# Design review: a two-helix face on a phytanoyl-CoA dioxygenase family protein

Target, a phytanoyl-CoA dioxygenase family protein from Pseudomonadota: MLTPEEVAQYHETGQVTSAFRLDLDVISAIEEKMEALFAERTDFEELDLADSLVEIDRSWIEFARIPEILDCVEQLLGENLIVWAVECFRKKGKSSKAVPWHQDGCYWPMRPLESCTVWIALDHVTPENGCMRIIPGSHKERRLSTHVITEGDHVNLRQTVAADEMPDAVPVDVVLEPGMMSFHDVYTVHGSAPNNSGSRRAGLTIRYMPSSSYYDRKLAVELGGSPKNAVHELHLVRGIDECGRNDLYQPELAS

Starting binder, a 63-residue minibinder: RKLSLEEIREKVDEFEKIANSGKASRIELEKRFEEILQLLDVDKIELYMKEVRIARELIQQSR

This is the structural model for those sequences.
């Protein structure tokens, strides 16, 4: 569970780091599964990213159902929760690419646009190895800034908040120990410097939405992001589907 | 370039034969599935979701 002060920080700044750490057995299980995946998939190794994990291997959802994680997300998004994406970021070191300032929700089709991203650290995450940086309070307007396309081999994400729409506040580094989790809002402006260290930086990302939002697959296409956004497998992990319209995975029909 | 629902059903039927043959790895099935996604008329994505689920289950069962 997050403390009341941690919940308040999330709402005030758009991000919070848990003081508690997940059990080492959980971290080891994620590590083992991630290393097996990257050993098999050279395309993921080249990108430092494995996306659509649940759609590849549904057993990845088990990490998104961990009660300690769901308790924290419930404090932030409410009692009715859908997992809509699980991804793994894994860099061996010597990355030269930055992630420019952006808002995650630029191409995301849930409406109302509400989502919380959990980032589970497998390693020490520091400024030297390219930790996330956030702009505190940038989420409060509940608005997507204009994003422009950034060209060049020096960036890992080609869309960037337009310079004249960048918020004023001083950026804050998100430093993590293994087993700590970062939680950030869908509107929070964030980015990261390159990993210039000799150390791996790895984490598991789990993206939740409240079931009061509708995951609009047609809108996913209209927004022009990845075609995979239109076909994510949605899992109700806590409570009920409040909007009543979400196309949820039905395990009884699959078995 | 975009396929009708009936043409997508034909693609998924062929996918099912490949998956059930046991000769394709999960990675190969994923690549074939991504090719099918590129052929969808995405304005009608809800109409294709049954076919998408059929292909997804075959990937989940593979290895």
């Amino acid at each position: 569970m997050l403390t009341p002060e941690e919940v308040a920080q999330y709402h005030e700044t758009g991000q919070v780091t848990s003081a508690f750490r997940l059990d080492l057995d959980v971290i080891s299980a994620i590590e083992e599964k991630m290393e097996a995946l990257f050993a098999e998939r050279t395309d993921f190794e080249e990108l430092d990213l494995a996306d659509s994990l649940v759609e590849i291997d549904r057993s990845w959802i088990e990490f998104a159902r961990i009660p300690e994680i769901l308790d924290c997300v419930e404090q932030l998004l409410g009692e009715n929760l859908i997992v809509w994406a699980v991804e793994c970021f894994r860099k061996k070191g010597k990355s030269s690419k930055a992630v420019p300032w952006h808002q995650d929700g630029c191409y995301w089709p849930m409406r109302p646009l509400e989502s919380c991203t959990v980032w589970i650290a497998l390693d020490h995450v520091t400024p030297e190895n390219g930790c996330m940086r956030i702009i505190p309070g940038s989420h409060k307007e509940r608005r997507l800034s204009t994003h422009v396309i950034t060209e060049g081999d020096h960036v890992n994400l080609r869309q960037t908040v337009a310079a004249d729409e960048m918020p004023d506040a001083v950026p804050v580094d998100v430093v993590l120990e293994p087993g700590m989790m970062s939680f950030h809002d869908v509107y929070t402006v964030h980015g990261s410097a390159p990993n210039n260290s000799g150390s791996r930086r790895a984490g598991l990302t789990i993206r939740y939405m409240p079931s009061s939002s509708y995951y609009d697959r047609k809108l996913a296409v209209e927004l022009g992001g990845s075609p995979k956004n239109a076909v994510h497998e949605l899992h109700l992990v806590r409570g009920i589907d409040e909007c009543g319209r979400n196309d949820l995975y039905q395990p009884e029909l699959a078995s | 370039r975009k396929l009708s629902l009936e043409e997508i059903r034909e693609k998924v039927d062929e996918f099912e034969k490949i998956a059930n043959s046991g000769k394709a790895s999960r990675i190969e099935l994923e690549k074939r599935f991504e090719e099918i996604l590129q052929l969808l008329d995405v304005d009608k994505i809800e109409l294709y979701m049954k076919e998408v689920r059929i292909a997804r289950e075959l990937i989940q069962q593979s290895r």

## The site

Every structure and every verdict on binding below was computed, and no experiment stands behind any of them.

The starting binder was modelled against the target with two helices and the loop between them. On helix 2, R26, E30 and E34 formed salt bridges with target D57, R41 and K228, while I27 and L37 made greasy contacts. V42 in the loop met target V221. On helix 3, I45, M49 and V52 lay along target R217, K218, A230 and V231, R53 paired with D247, and R56, E57 and Q60 reached the target stretch around V54–R58. Each variant was built on the incumbent, the best design so far.

## Helix 2 and the far end of helix 3

The first variant carried K23E/I27E/M49F/Q60F. K23 had no steady target contact; I27 packed on target E40 and R41, and M49 on R217 and V231. Q60 hydrogen-bonded to the backbone of V54, E55 and R58. This binder was predicted to underperform the incumbent by a wide margin, and the model gave no trustworthy placement. Phenylalanine cannot replace glutamine's hydrogen bonds, which may be part of the reason, but four substitutions came together.

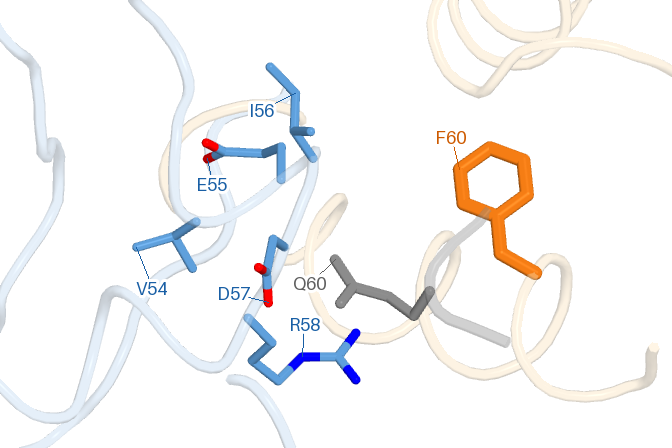
Close-up of Q60F on the earlier design's pose, with the old side chain gray, the new one orange and target residues V54, E55, I56, D57 and R58 blue. Only one of the repeated predictions is pictured each time, with dashes for its possible hydrogen bonds; the text goes by what most predictions agree on, which may be fewer bonds.

The next variant, I27E/V42P/I45T/Q60F, returned to I27 and Q60 and added V42, which packed on target V221, and I45, which packed on R217, K218 and A230. The predicted outcome was a large loss of binding, again without a dependable pose. Threonine is smaller and more polar than isoleucine, so weaker packing at 45 probably contributed; the shares cannot be separated.

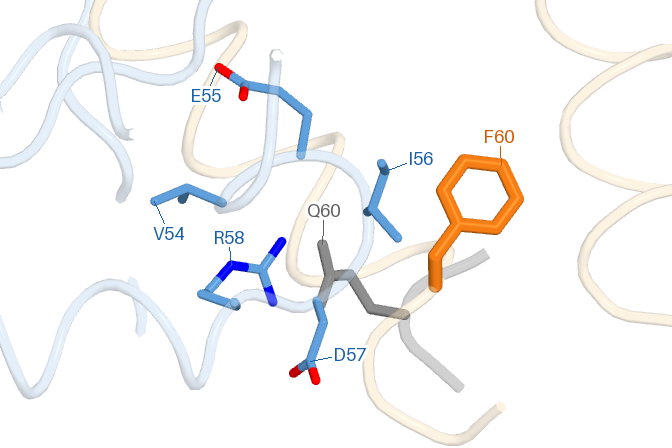
Close-up of Q60F on the earlier design's pose, near target V54, E55, I56, D57 and R58.

E30R/E34F/I45V/Q60I changed both acids of helix 2. E30 had bridged target R41 and touched I56; E34 had bridged K228. I45 and Q60 held the contacts already described. Predicted binding dropped sharply, and the binder's placement was uncertain. E30R would set a positive charge against R41, a likely cost, though not one this variant isolates.

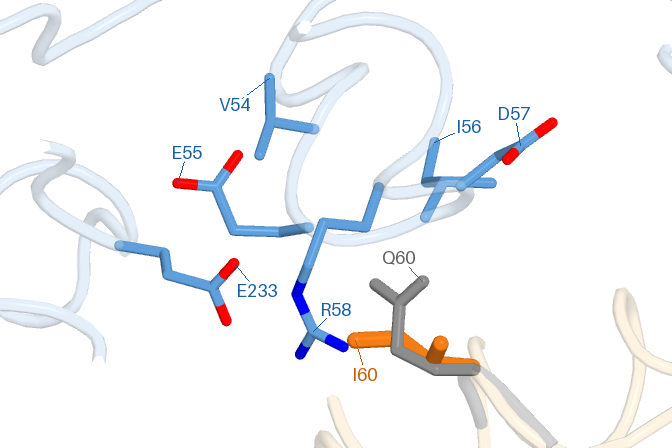
Close-up of Q60I on the earlier design's pose, near target V54 to R58 and E233.

## The helix 2 face and the loop

I27K/V42I was a smaller test. I27 packed on target E40 and R41, V42 on V221. It was likely a serious setback by prediction, with no reliable pose to inspect. Isoleucine at 42 stays close to valine in character, so the charge brought in at 27 is the more suspect change, but the pair was never split.

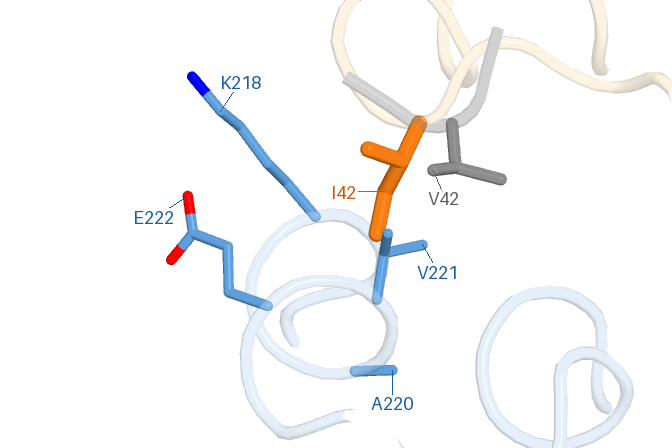
Close-up of V42I on the earlier design's pose, near target K218, A220, V221 and E222.

E30L/E34W touched only the two acids, E30 facing target R41 and I56, and E34 facing K228. The predicted binding outlook was strongly negative, and the complex was not confidently placed. Neither leucine nor tryptophan carries a charge, so both salt bridges would be lost, which probably mattered.

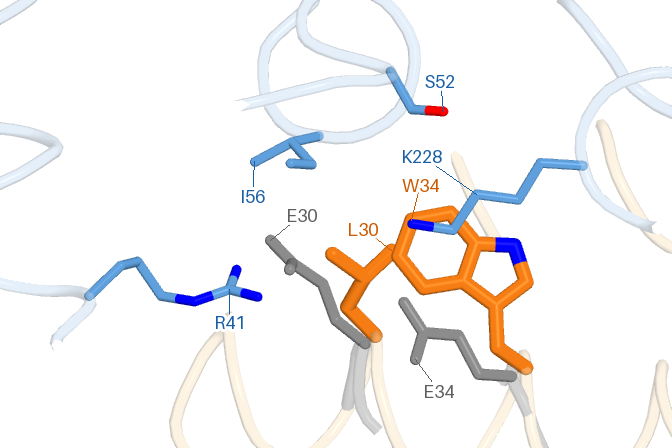
Close-up of E34W and E30L on the earlier design's pose, near target R41, S52, I56 and K228.

## Along helix 3

E46K/E57H moved to helix 3. E46 only grazed target Y214 and K218. E57 bridged R58 and packed on A254, but also sat near the like-charged E233. This binder was predicted to fall far short of the incumbent, with no settled pose. Lysine at 46 would bring a positive charge towards K218, a plausible penalty.

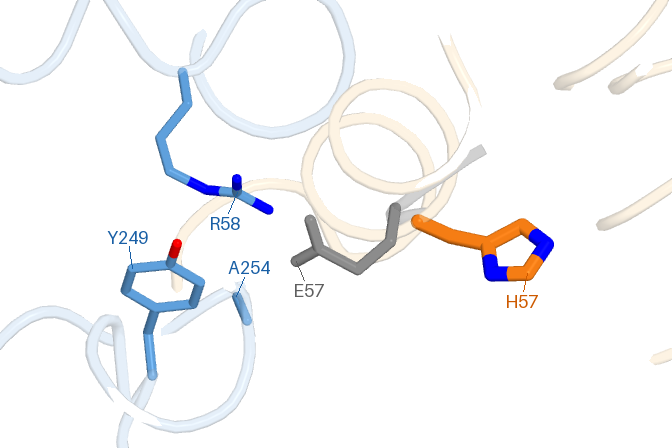
Close-up of E57H on the earlier design's pose, near target R58, Y249 and A254.

E30D/I45K/V52S/R56H spanned both helices. E30 bridged target R41, I45 packed on R217, K218 and A230, V52 on V231, and R56 on E55. The predicted outcome was a heavy loss of binding, and no interface could be read with confidence. I45K would place a positive charge beside R217 and K218, the likeliest single problem among four untested individually.

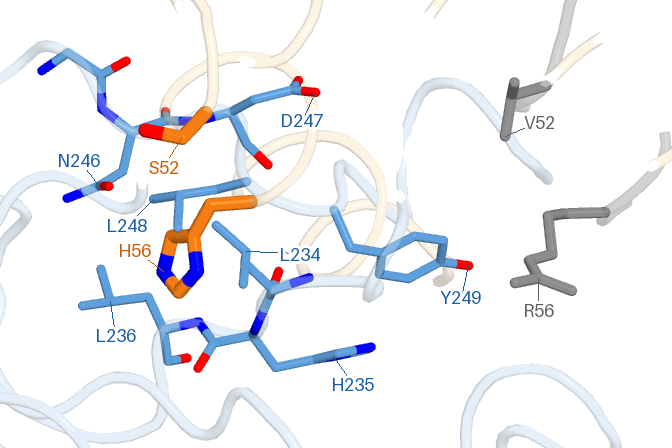
Close-up of R56H and V52S on the earlier design's pose, near target residues L234 to L236 and R245 to Y249.

## The loop and its neighbours

E30K/L37R/V42L/E57D replaced E30, which bridged target R41; L37, which packed on V231; V42, which packed on V221; and E57, which bridged R58 near E233. Predicted binding fell steeply, with the pose unresolved. E30K would face R41 with a like charge, and L37R would put a charge where leucine met a greasy valine; either could have hidden any merit in the other changes.

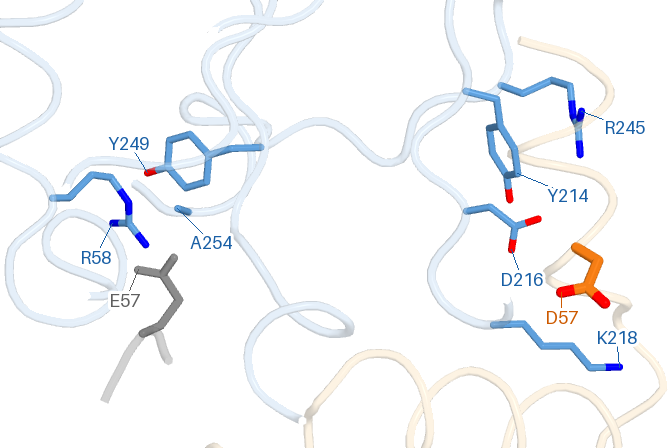
Close-up of E57D on the earlier design's pose, near target R58, Y214, D216, K218, R245, Y249 and A254.

V42L/E57T kept the loop substitution and took a different one at 57. The old valine packed on target V221; the old glutamate bridged R58 beside E233. It was likely an improvement by prediction, and both substitutions were carried forward. L42 now packed on K218 as well as V221, while T57 only brushed R58. R26 gained a hydrogen bond to the backbone of I56, although I27 lost its contacts. The larger leucine, and removal of an acid near E233, may both have helped; the pair was not separated.

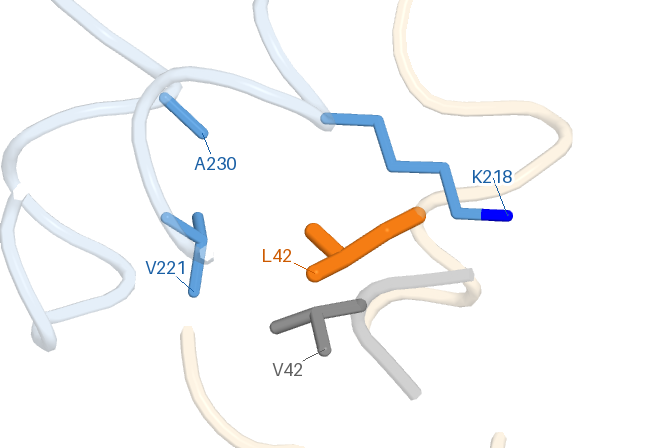
Close-up of V42L near target K218, V221 and A230.

## The middle of helix 2

E34D/L37V/K50R/I59V started from that new incumbent, where E34 had slipped to a marginal contact with target K228 and L37 packed on K228 and V231. K50 and I59 had no steady target contact. The predicted binding outlook was positive, a further plain gain, so all four substitutions were kept. D34 held a salt bridge with K228, and V37 packed on P227 and V231. The restored charge pairing is a reasonable explanation; positions 50 and 59 still touched nothing steadily.

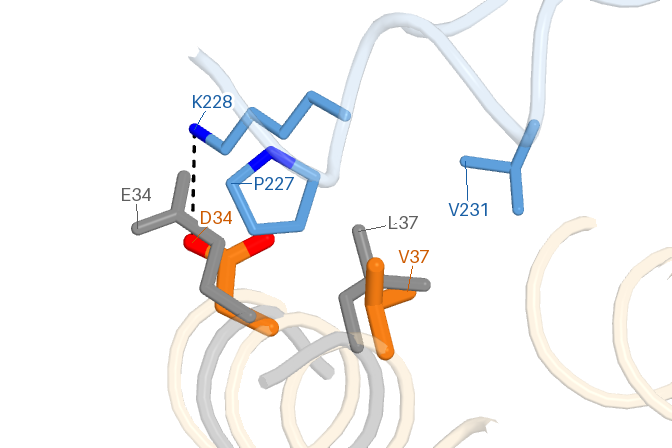
Close-up of L37V and E34D near target P227, K228 and V231.

## Charges and packing across both helices

E30I/L42I/E46D/R53N altered E30, paired with target R41; L42, packed on K218 and V221; E46, now hydrogen-bonded to Y214 and bridged to R217; and R53, bridged to D247 and packed on Y249. This binder was predicted to do far worse than the incumbent. I30 lost steady contact, and N53 kept only glancing ones. I42 still packed well, adding P227. D46 kept Y214 but lay near the like-charged D247. Lost charge pairing is the likely theme.

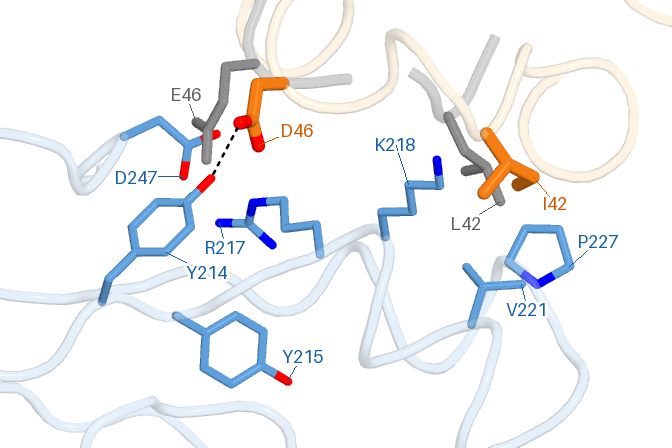
Close-up of L42I and E46D near target Y214, Y215, R217, K218, V221, P227 and D247.

D34W/M49Q replaced the aspartate bridging target K228 and the methionine packed on R217, V231 and D247. The predicted outcome was a large loss. The pose shifted: W34 packed on S52, I56, K228 and V231, while Q49 kept only R217, through packing and a hydrogen bond. V37 and Q38 lost P227. More contact at 34 evidently did not compensate, perhaps because tryptophan cannot pair with lysine's charge.

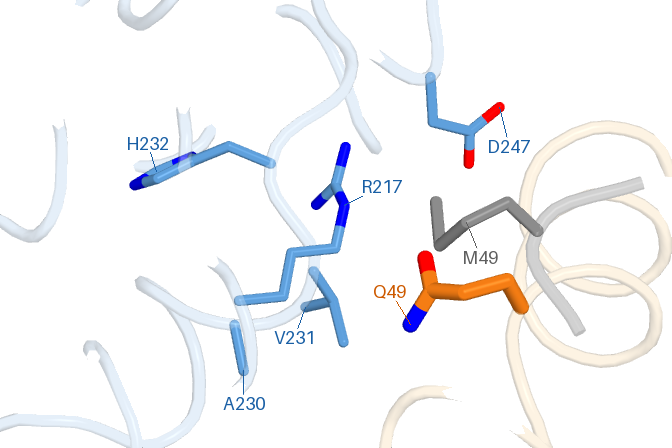
Close-up of M49Q near target R217, A230, V231, H232 and D247.

Q38E/E51L changed Q38, which packed on target P227, and E51, which had no steady contact. Predicted binding dropped far below the incumbent's, without a confident pose. The contacts do not explain so large a fall.

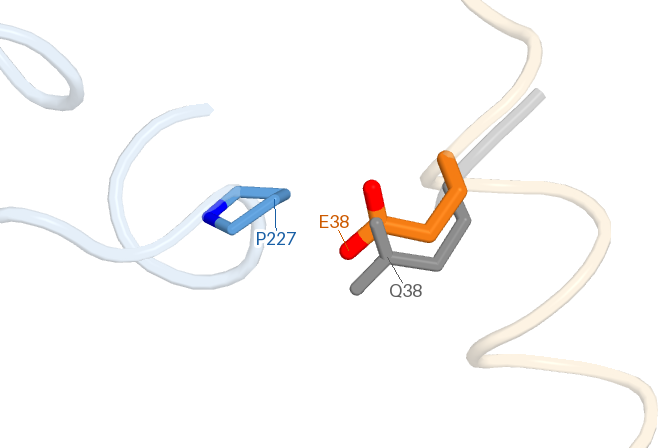
Close-up of Q38E on the earlier design's pose, near target P227.

D34K/T57E reversed the charge at 34, where aspartate bridged target K228, and restored the starting glutamate at 57, where threonine hydrogen-bonded to R58. It was likely a severe setback by prediction. The pose shifted, neither new residue held a steady contact, and contacts from M49 to V231, R56 to E233 and Q60 to I56 disappeared. Like charges at K34 and K228 offer a simple partial reason.

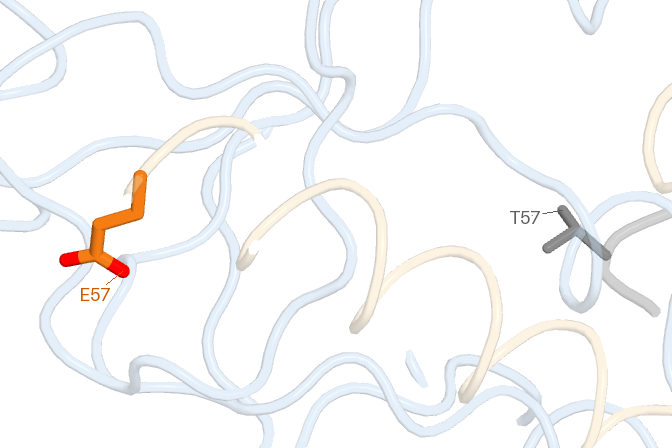
Close-up of T57E, with the old binder laid onto the new pose and no target residue near enough to be drawn.

I27R/Q38E paired I27, which no longer had steady target contact, with Q38, still on target P227. The predicted binding outlook was strongly negative, and the pose could not be trusted. Nothing in the incumbent's contacts accounts for this clearly.

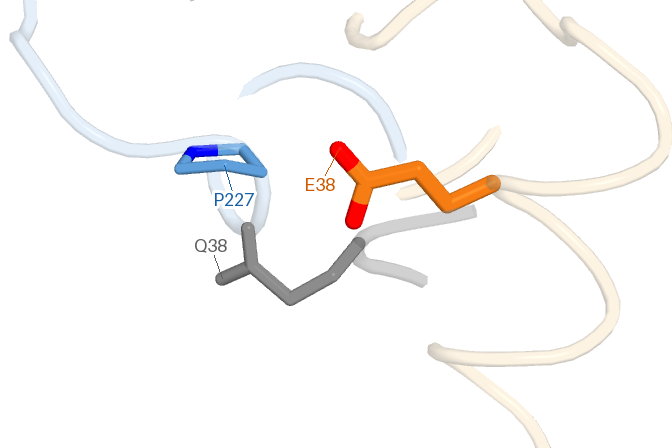
Close-up of Q38E on the earlier design's pose, near target P227.

R26Q/L42F/E46K/R50F replaced R26, hydrogen-bonded to the backbone of target I56; L42, on K218 and V221; E46, paired with Y214 and R217; and R50, which touched nothing steadily. This binder was predicted to trail the incumbent badly, with no firm pose. E46K would turn an attraction to R217 into a repulsion, a probable contributor among four.

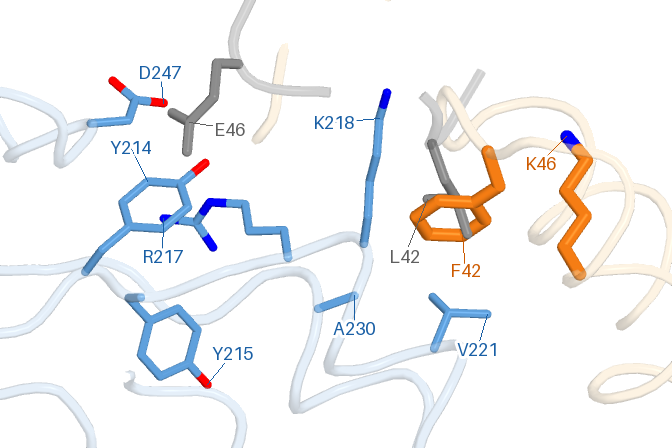
Close-up of L42F and E46K near target Y214, Y215, R217, K218, V221, A230 and D247.

Q38E/S62A tried glutamate at 38 once more, against target P227, alongside S62, which had no steady contact. The predicted outcome was no real change, so the incumbent stayed. E38 still packed on P227, and E46 gained a hydrogen bond to the backbone of D247. The modelled contact survived the added charge, which suggests that Q38E alone did not cause the earlier losses.

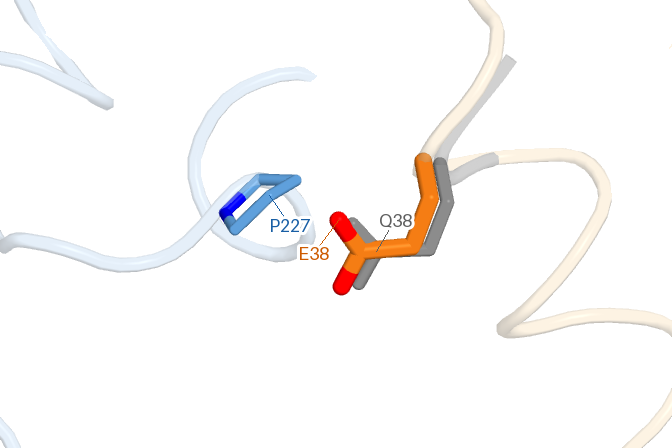
Close-up of Q38E near target P227.

E30N/D34E/L40N/E46A changed three acids: E30 bridging target R41, D34 bridging K228, and E46 holding Y214 and R217. L40 merely grazed V231. Predicted binding dropped greatly, and the pose was unreliable. Asparagine at 30 and alanine at 46 are uncharged, so two salt bridges would go, a likely cost; D34E merely restored the starting residue.

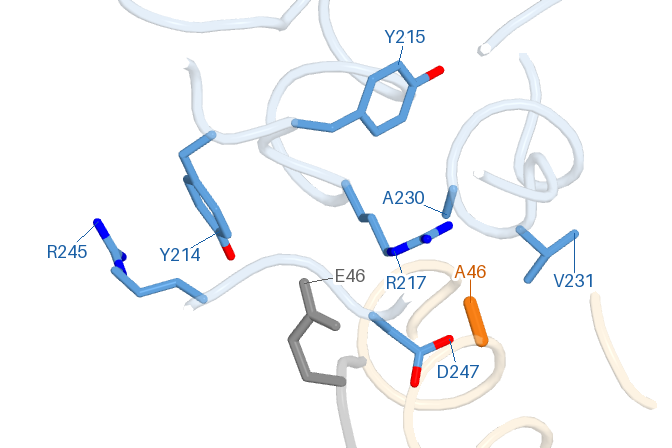
Close-up of E46A on the earlier design's pose, near target Y214, Y215, R217, A230, V231, R245 and D247.

## The complete interface

The best design was the starting binder with E34D/L37V/V42L/K50R/E57T/I59V, predicted to bind far better than the start, with a confident modelled interface.

Final binder: RKLSLEEIREKVDEFEKIANSGKASRIELEKRFDEIVQLLDLDKIELYMREVRIARTLVQQSR

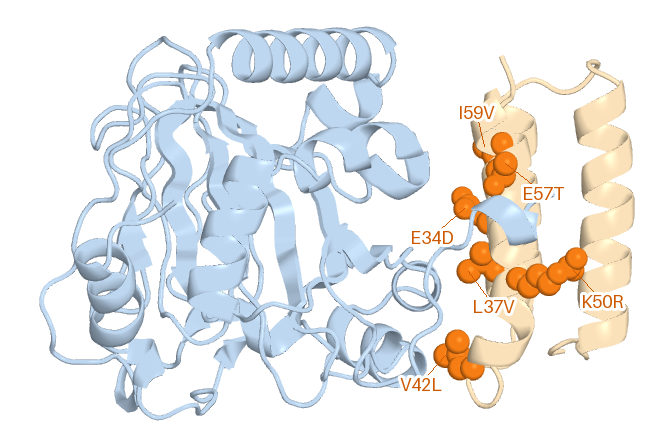
The whole final complex, with the target pale blue, the binder pale orange and the side chains that differ from the start shown as orange spheres.

## What this target wants from a binder

The predictions favor acids on helix 2 facing the target's basic residues: glutamate at 30 for R41, and aspartate at 34 for K228. Every replacement tried at 30 came in a losing variant, even aspartate, though always with company. At 34, avoid lysine and large aromatics; glutamate served in the start, so its later failure in a group is not a verdict on it.

Glutamate at 46 suits Y214 and R217. Lysine, aspartate and alanine there all accompanied large predicted losses. R53 and R56 complement acidic D247 and E233, and R26 and Q60 reach target backbone. Keeping these polar side chains is the cautious choice, since their replacements were never tested alone.

Between the charges, the target favors modest greasy side chains: valine at 37, leucine at 42, isoleucine at 45, methionine at 49 and valine at 52. Avoid placing charge at 37 or 45. Isoleucine at 42 remains unresolved, because it packed well inside a losing group. Threonine at 57 is favored over the original glutamate, although its gain arrived with V42L.

Position 38 appears tolerant, accepting glutamine or glutamate against P227. Contact alone is a poor guide: tryptophan at 34 touched more of the target, yet its variant was predicted to bind far worse.